A leucine on one helix of the target, an antitoxin SocA-like Panacea domain-containing protein from Campylobacterales, lay at the center of the site, touched by two loops and the framework of a nanobody.

Target sequence: MEAMEIAKYFLFLARNREAGNTISNLKIQKMLYYAQGYSLCLFEKPLFSDRIEAWKHGPVVKTIYKQFKKYGLDSISFDELSNFNTDSIANNKEIQELLVFIFNKYGSMSA

Starting nanobody, numbered sequentially along its chain: QVKLQESGGGLVQPGGSLRLSCASSVPLSDLFYMGWYRQAPGKQRELVAGILLGGTTTYADSVKGRFTISRDDAKNTVFLQMNSLTTEDTAVYYCNANDIDGEPGELYWGQGTQVTVSS

Computed backbone of the complex, before any changes:
Amino acid sequence: MEAMEIAKYFLFLARNREAGNTISNLKIQKMLYYAQGYSLCLFEKPLFSDRIEAWKHGPVVKTIYKQFKKYGLDSISFDELSNFNTDSIANNKEIQELLVFIFNKYGSMSA
Amino acid sequence: QVKLQESGGGLVQPGGSLRLSCASSVPLSDLFYMGWYRQAPGKQRELVAGILLGGTTTYADSVKGRFTISRDDAKNTVFLQMNSLTTEDTAVYYCNANDIDGEPGELYWGQGTQVTVSS
Repeated sequence: MEAMEIAKYFLFLARNREAGNTISNLKIQKMLYYAQGYSLCLFEKPLFSDRIEAWKHGPVVKTIYKQFKKYGLDSISFDELSNFNTDSIANNKEIQELLVFIFNKYGSMSA
Repeated sequence: QVKLQESGGGLVQPGGSLRLSCASSVPLSDLFYMGWYRQAPGKQRELVAGILLGGTTTYADSVKGRFTISRDDAKNTVFLQMNSLTTEDTAVYYCNANDIDGEPGELYWGQGTQVTVSS
């Protein structure tokens, strides 16, 4: 599975959350890191094939950084979801349950 | 802090069935994941089956259709029903769990229970 699909699913969850939750590039990167960690530890397989790099401010998936760097430290626009289809994740209950858990645990944490 | 106790292992003939139990010292709602792993002599430990807090299950291809993982929240226990056993299922079976508040790599393990499939 590609990291961009997972990142957009987190953005989708943020859009649907009560009180108009927002999500930054930095928070997306943190949630991707934890999602990969859980998959490797619990299911003994990577969730996504994209490489996680060690950067000054933490772990980064380069393709996600390049896509969302235009927002800087601000919230990512929900327009990024304009052609996003949730069915591949919704039809994989193992992945869906993990991503919802990650989002609920880490998605509301400040910095 | 989380203690896991496996039971139900033993000697069984090929084609037979066994039911493994994993009792948790804490409510199952405190655990995001519980799973069964097995290790045969000279082999690496491998995933057999897992169950998430929300009820989602996963199985290794080698046991799919023959094994069923389930949970009983009232008994703080996870079960592994093993049917149509073959000699290739002979191993020590370990239960593990991840605390909902813990780190990804923070797993608790039981001591294991021996399953031997032999004629």

That leucine, L42, formed a hydrophobic patch with target F43, L98 and F101, which CDR1 covered. CDR2 met target E94 and E97, while CDR3 reached Y34, Y38 and K105. All structures here were computed, and every effect on binding is a prediction drawn from them. Each mutant was compared with the parent, the best design up to that point.

The verdict on T56I with T58S, both in CDR2, was greatly reduced predicted binding. T56 had hydrogen-bonded to target E97, and T58 to E94. The mutant could not be placed reliably. Isoleucine lacks a hydroxyl to offer a carboxylate, a plausible cost, though the two replacements were not separated.

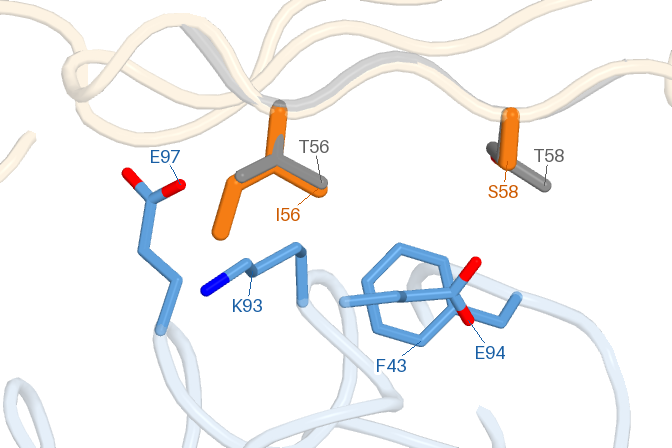
T56I and T58S overlaid on the parent's pose near target F43, K93, E94 and E97, with old side chains gray, new ones orange and target residues blue. Each close-up shows one of several predicted models, with close polar atoms joined by dashes; the text counts only contacts that most of the models share.

Against the target, the L52I, G54E form performed far worse than the parent in the model, and its position was uncertain. In CDR2, L52 had rested on target F43 and E97, and the G54 backbone had bonded to E97. A new glutamate there might repel E97, although branching at 52 could also have contributed.

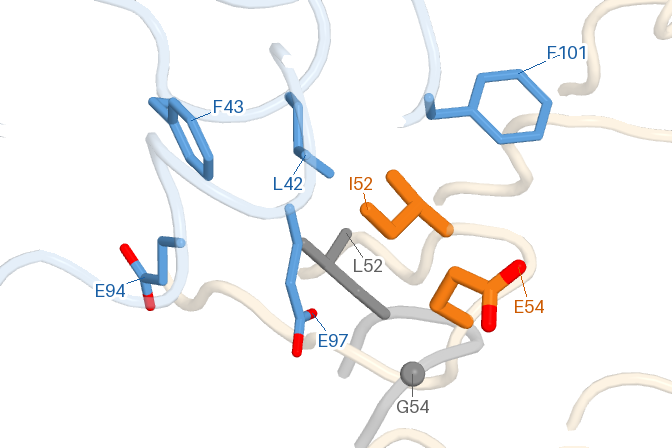
L52I and G54E near target F43, E94 and E97.

From what the model said, T58L with I100V likely enhanced binding. CDR2 position 58 traded its hydrogen bond to target E94 for nonpolar contact with F43. In CDR3, V100 kept isoleucine's contact with target F101 and its backbone bond to K105. Covering F43 may have outweighed the losses, which included a Y33 hydrogen bond and an N98 contact with target L42, but neither replacement was tested alone. This mutant became the parent.

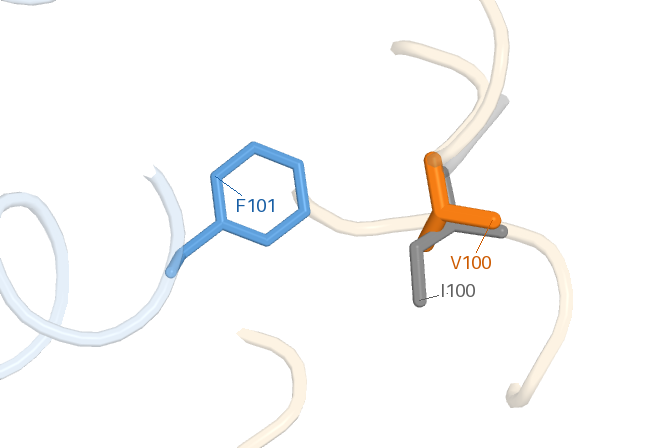
I100V beside target F101.

The verdict on L53K was essentially unchanged predicted binding. Leucine and lysine alike only grazed target E97 from this CDR2 position, so the added positive charge found no salt bridge. The parent was retained.

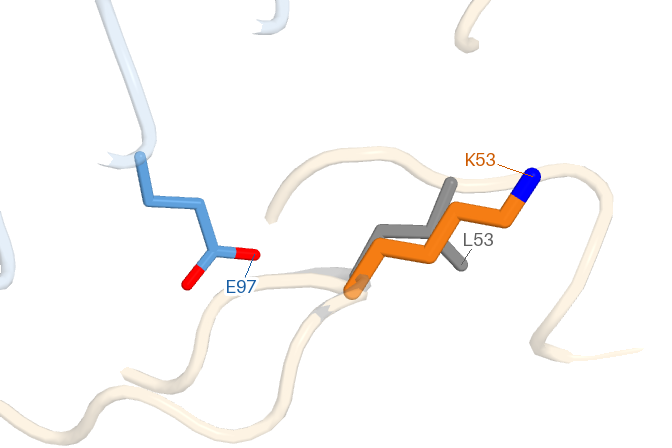
L53K beside target E97.

The Y33V, V100E form was predicted to perform far worse than the parent, and no dependable complex emerged. Y33 in CDR1 had lain against target L42, and V100 against F101. Shrinking the first and charging the second could each have weakened the covering of the hydrophobic patch.

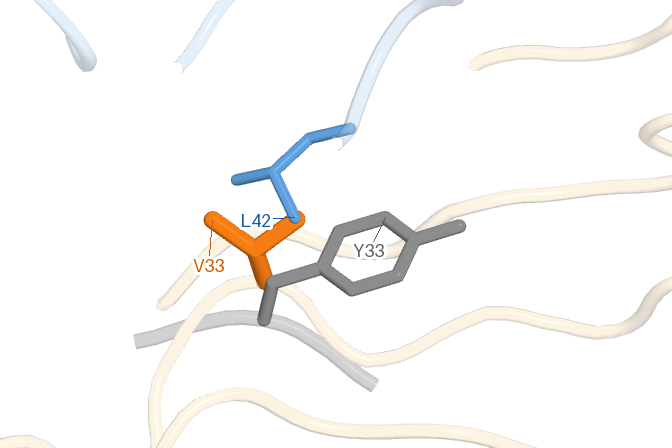
Y33V overlaid on the parent's pose beside target L42.

According to the model, F32I with P104L likely diminished binding severely, leaving the nanobody's placement unresolved. F32 in CDR1 had nestled among target Y38, L42, L98 and F101, while P104 in CDR3 had lain on Y34, G37 and Y38. Losing either the flat aromatic ring or the rigid proline may have spoiled a close fit.

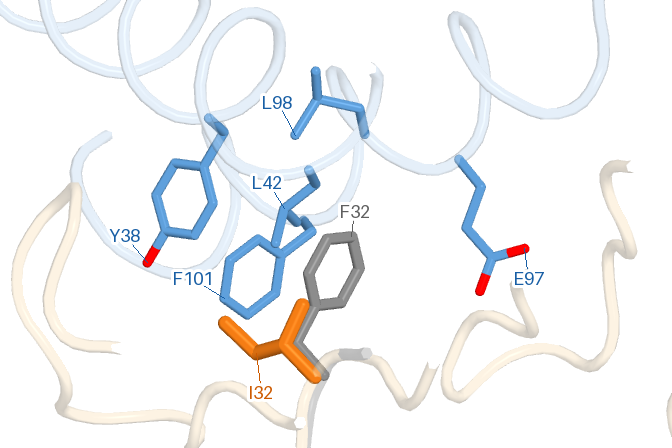
F32I overlaid on the parent's pose among target Y38, L42, L98 and F101.

For T56S with G105N, the verdict was improved predicted binding. S56 kept threonine's hydrogen bonds to target E97 and contacts with K93 and E94, and added a bond to the K93 backbone and packing against E97. Nearby, the L53 backbone also bonded to E97, and L52 reached E94. CDR3 position 105 merely brushed target C41 before and after. Removing threonine's methyl may have let CDR2 settle closer, though a contribution from N105 could not be excluded. Both replacements passed into the new parent.

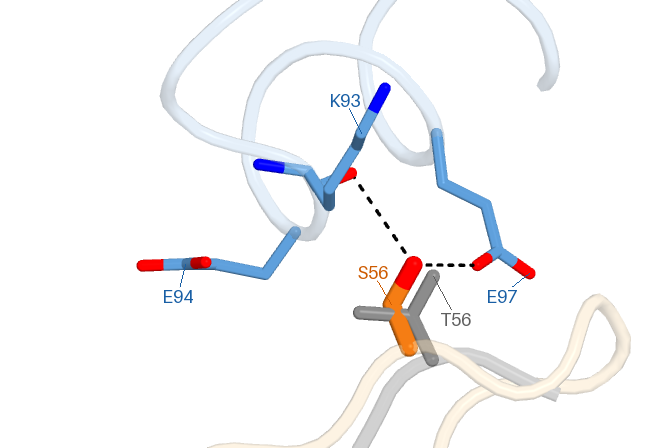
T56S beside target K93, E94 and E97.

Against the target, the Y33V, L52F form performed far worse than the parent in the prediction. V33 still touched target L42, and F52 met F43, E94 and E97 as leucine had. However, the newly gained bonds from L53 to target E97 and from S56 to K93 disappeared. The bulkier ring may have displaced CDR2, or valine may have covered L42 less fully.

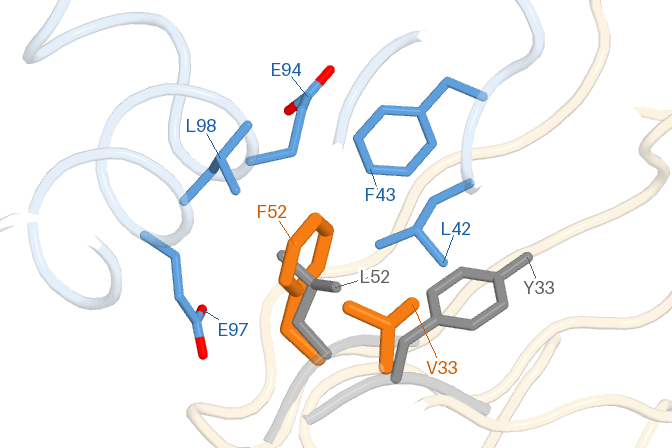
Y33V and L52F near target L42, F43, E94 and E97.

The model indicated that V100P likely diminished binding sharply. Position 100 lost target F101 and exchanged its backbone bond to K105 for one to Y106. Binder N98 gained a hold on target Y38, but F32 lost that residue, and framework L47 let go of target F43 and E44. Proline's constrained backbone apparently shifted the whole nanobody.

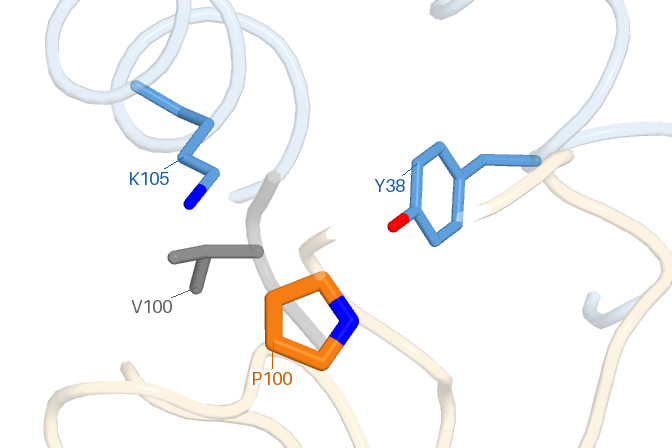
V100P near target Y38 and K105, with the parent overlaid on the mutant's pose.

The verdict on E103G in CDR3 was little change in predicted binding. The glutamate had hydrogen-bonded to target Y34, whereas glycine only skimmed Y38. That bond seemed dispensable, perhaps because water competes well for such groups. The parent kept E103.

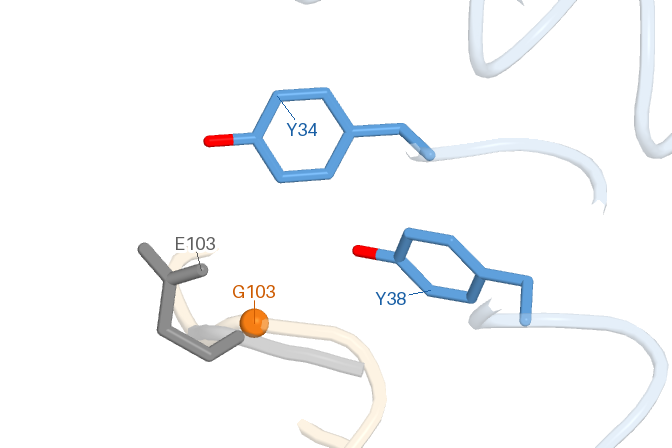
E103G near target Y34 and Y38.

The F32W form performed worse than the parent in the model. Tryptophan met the same target residues, Y38, L42, L98 and F101, and contacts even appeared elsewhere, including Y33 with target F43 and L107 with L42. The contacts therefore did not explain the decline; the larger ring may simply have fitted less comfortably.

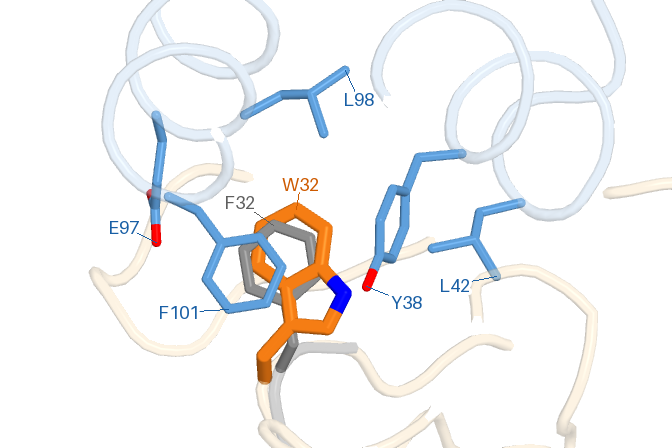
F32W among target Y38, L42, L98 and F101.

From what the model said, L52M with G55W likely had no appreciable effect on binding. Flexible methionine preserved leucine's contacts with target F43, E94 and E97 and extended to L98. Its CDR2 neighbor W55, despite its size, stayed as marginal to target E97 as glycine had been. Neither replacement was kept.

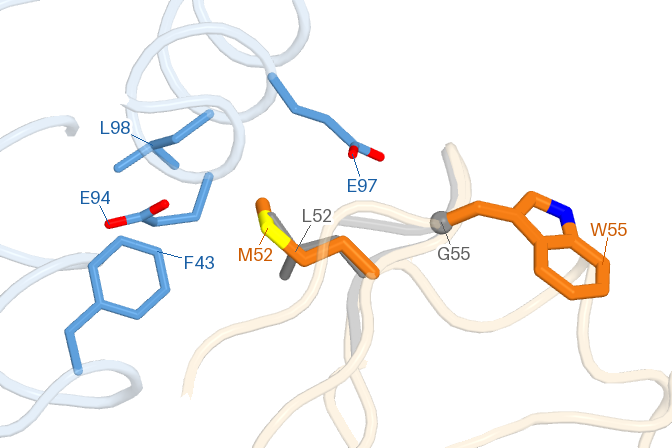
L52M and G55W near target F43, E94, E97 and L98.

The verdict on F32M with S56P was a steep fall in predicted binding, with no trustworthy arrangement of the two proteins. Methionine removed the ring from the hydrophobic patch. Proline removed both the hydroxyl and the backbone NH from a position that had bonded to target K93 and E97. Either change might have sufficed.

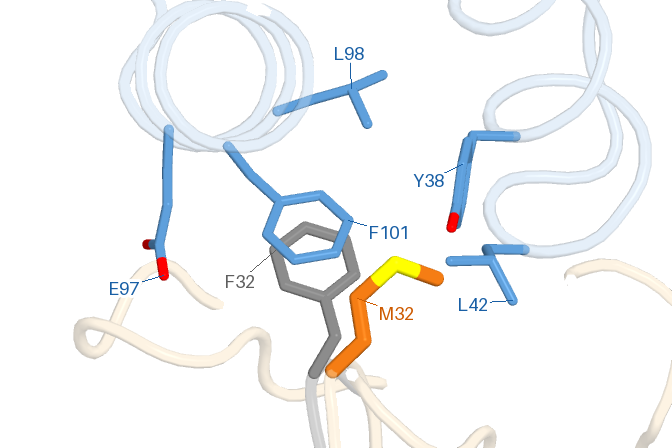
F32M overlaid on the parent's pose among target Y38, L42, L98 and F101.

Against the target, the E106D form was predicted to perform on a par with the parent. Neither acid made a lasting target contact from this CDR3 position. A salt bridge appeared between framework R45 and target E44 without evident benefit, and the parent stood.

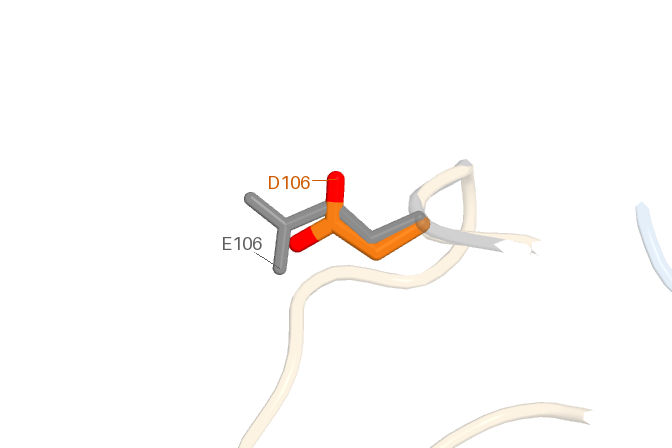
E106D, with no target residue close enough to be drawn.

The model suggested that S56V with G102T likely diminished binding greatly, and it could not settle on a pose. Valine offered no hydroxyl to the polar surface around target E97. In CDR3, G102 had made backbone bonds to target Y38 and K105, an approach that a branched side chain might obstruct.

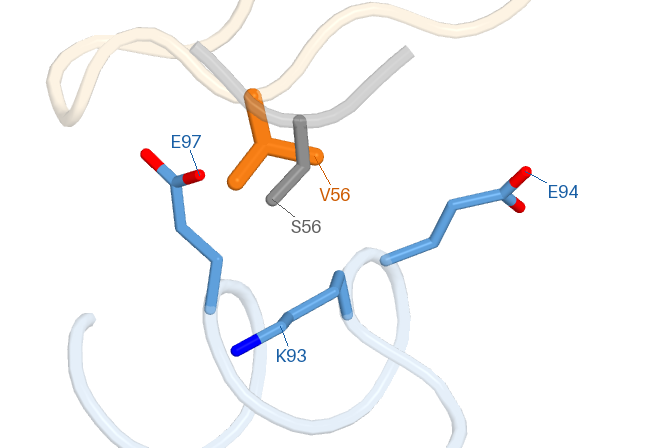
S56V beside target K93, E94 and E97.

For F32L with L107Y, the verdict was much weaker predicted binding, without a reliable complex. L107 in CDR3 had only skirted target C41 and L42, whereas F32 had been central to the patch. The lost aromatic ring was thus the likelier cause, although crowding by tyrosine remained possible.

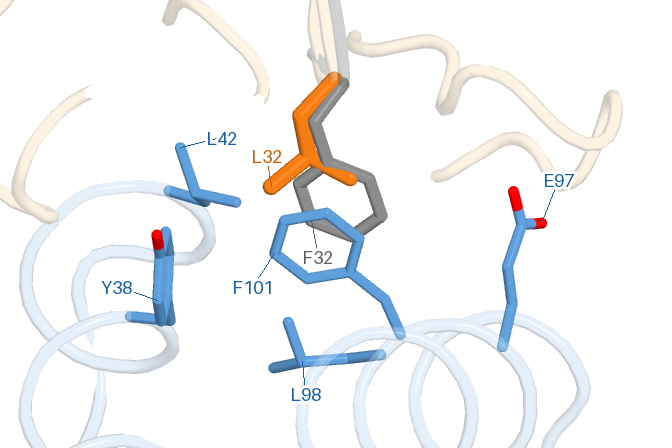
F32L among target Y38, L42, L98 and F101.

The F32Y, V100Y form performed far worse than the parent in the model. Both tyrosines kept their predecessors' partners, including target F101, and framework Y37 gained bonds to the backbone of target C41 and L42. The contacts gave no clear explanation. A hydroxyl buried at 32 or excess bulk at 100 could have been responsible.

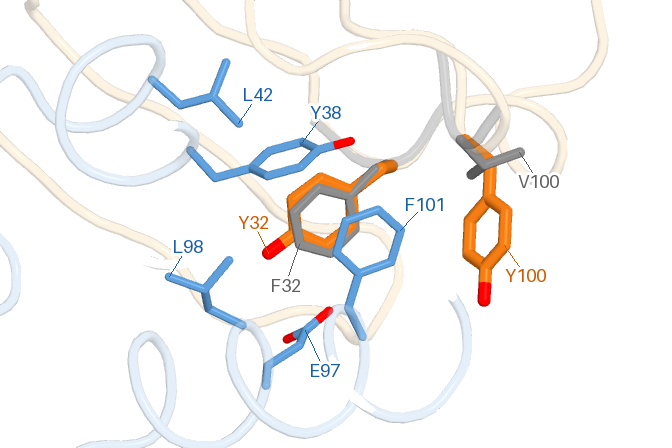
F32Y and V100Y near target Y38, L42, L98 and F101.

From what the model said, D99P likely enhanced binding. Neither residue held a steady target contact at this CDR3 position. Y33 gained target F43, and Y37 bonded to the L42 backbone, but both contacts had also appeared in mutants that did not improve. Proline may instead have stiffened the loop in a useful shape, or losing a charge may have helped. This mutant became the parent.

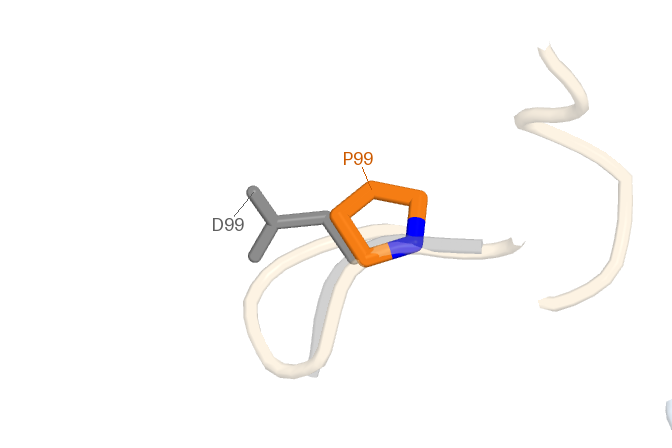
D99P, with no target residue near enough to be shown.

The verdict on D30V was practically unchanged predicted binding. This CDR1 position had no persistent contact with the target as either aspartate or valine, so its chemistry probably mattered little. The replacement was not kept.

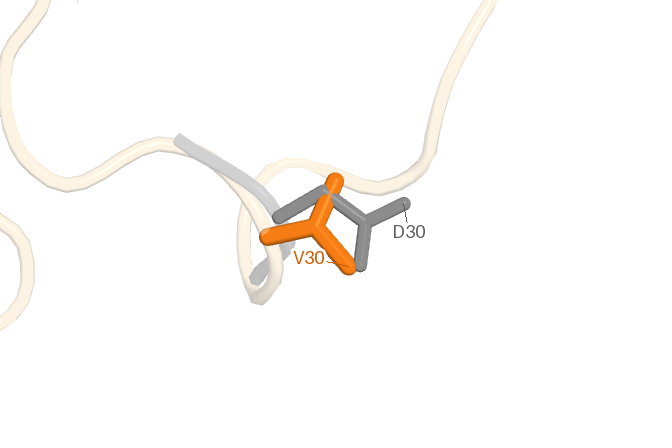
D30V, with no target residue within drawing range.

The best design was therefore the D99P mutant, carrying T56S, T58L, D99P, I100V and G105N. Its interface was modeled with confidence, and its predicted binding far exceeded that of the starting nanobody.

Final sequence: QVKLQESGGGLVQPGGSLRLSCASSVPLSDLFYMGWYRQAPGKQRELVAGILLGGSTLYADSVKGRFTISRDDAKNTVFLQMNSLTTEDTAVYYCNANPVDGEPNELYWGQGTQVTVSS

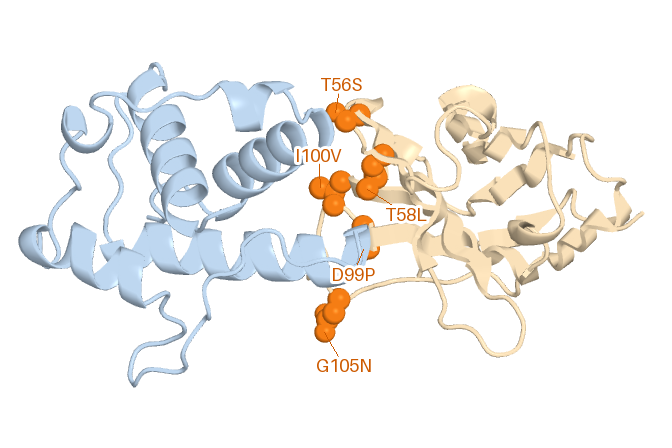
The final complex, with the target pale blue, the nanobody pale orange and side chains that differ from the start as orange spheres.

The predictions favored a binder that covered the target's hydrophobic patch with closely sized side chains. Phenylalanine at 32 suited the space among target Y38, L42, L98 and F101: tryptophan was worse, and every other mutant there fared far worse, though each carried a second replacement. Y33, L52 and L58 covered target F43, with methionine apparently tolerated at 52. Around target E97, the preference was for a small hydroxyl residue at 56, with glycine retained at 54. The framework held target E44 and the L42 backbone through Y37, R45 and L47.

In CDR3, the predictions favored proline at 99 and a modest aliphatic residue at 100, whose backbone joined that of G102 in bonding to target K105, while P104 lay against target Y34 and Y38. They argued against proline at 100 and, less certainly because the replacements came in pairs, against charge or bulk at 100, valine at 33, an acid at 54 and loss of the hydroxyl at 56. Replacements at 30, 53, 55, 103 and 106 offered no predicted gain.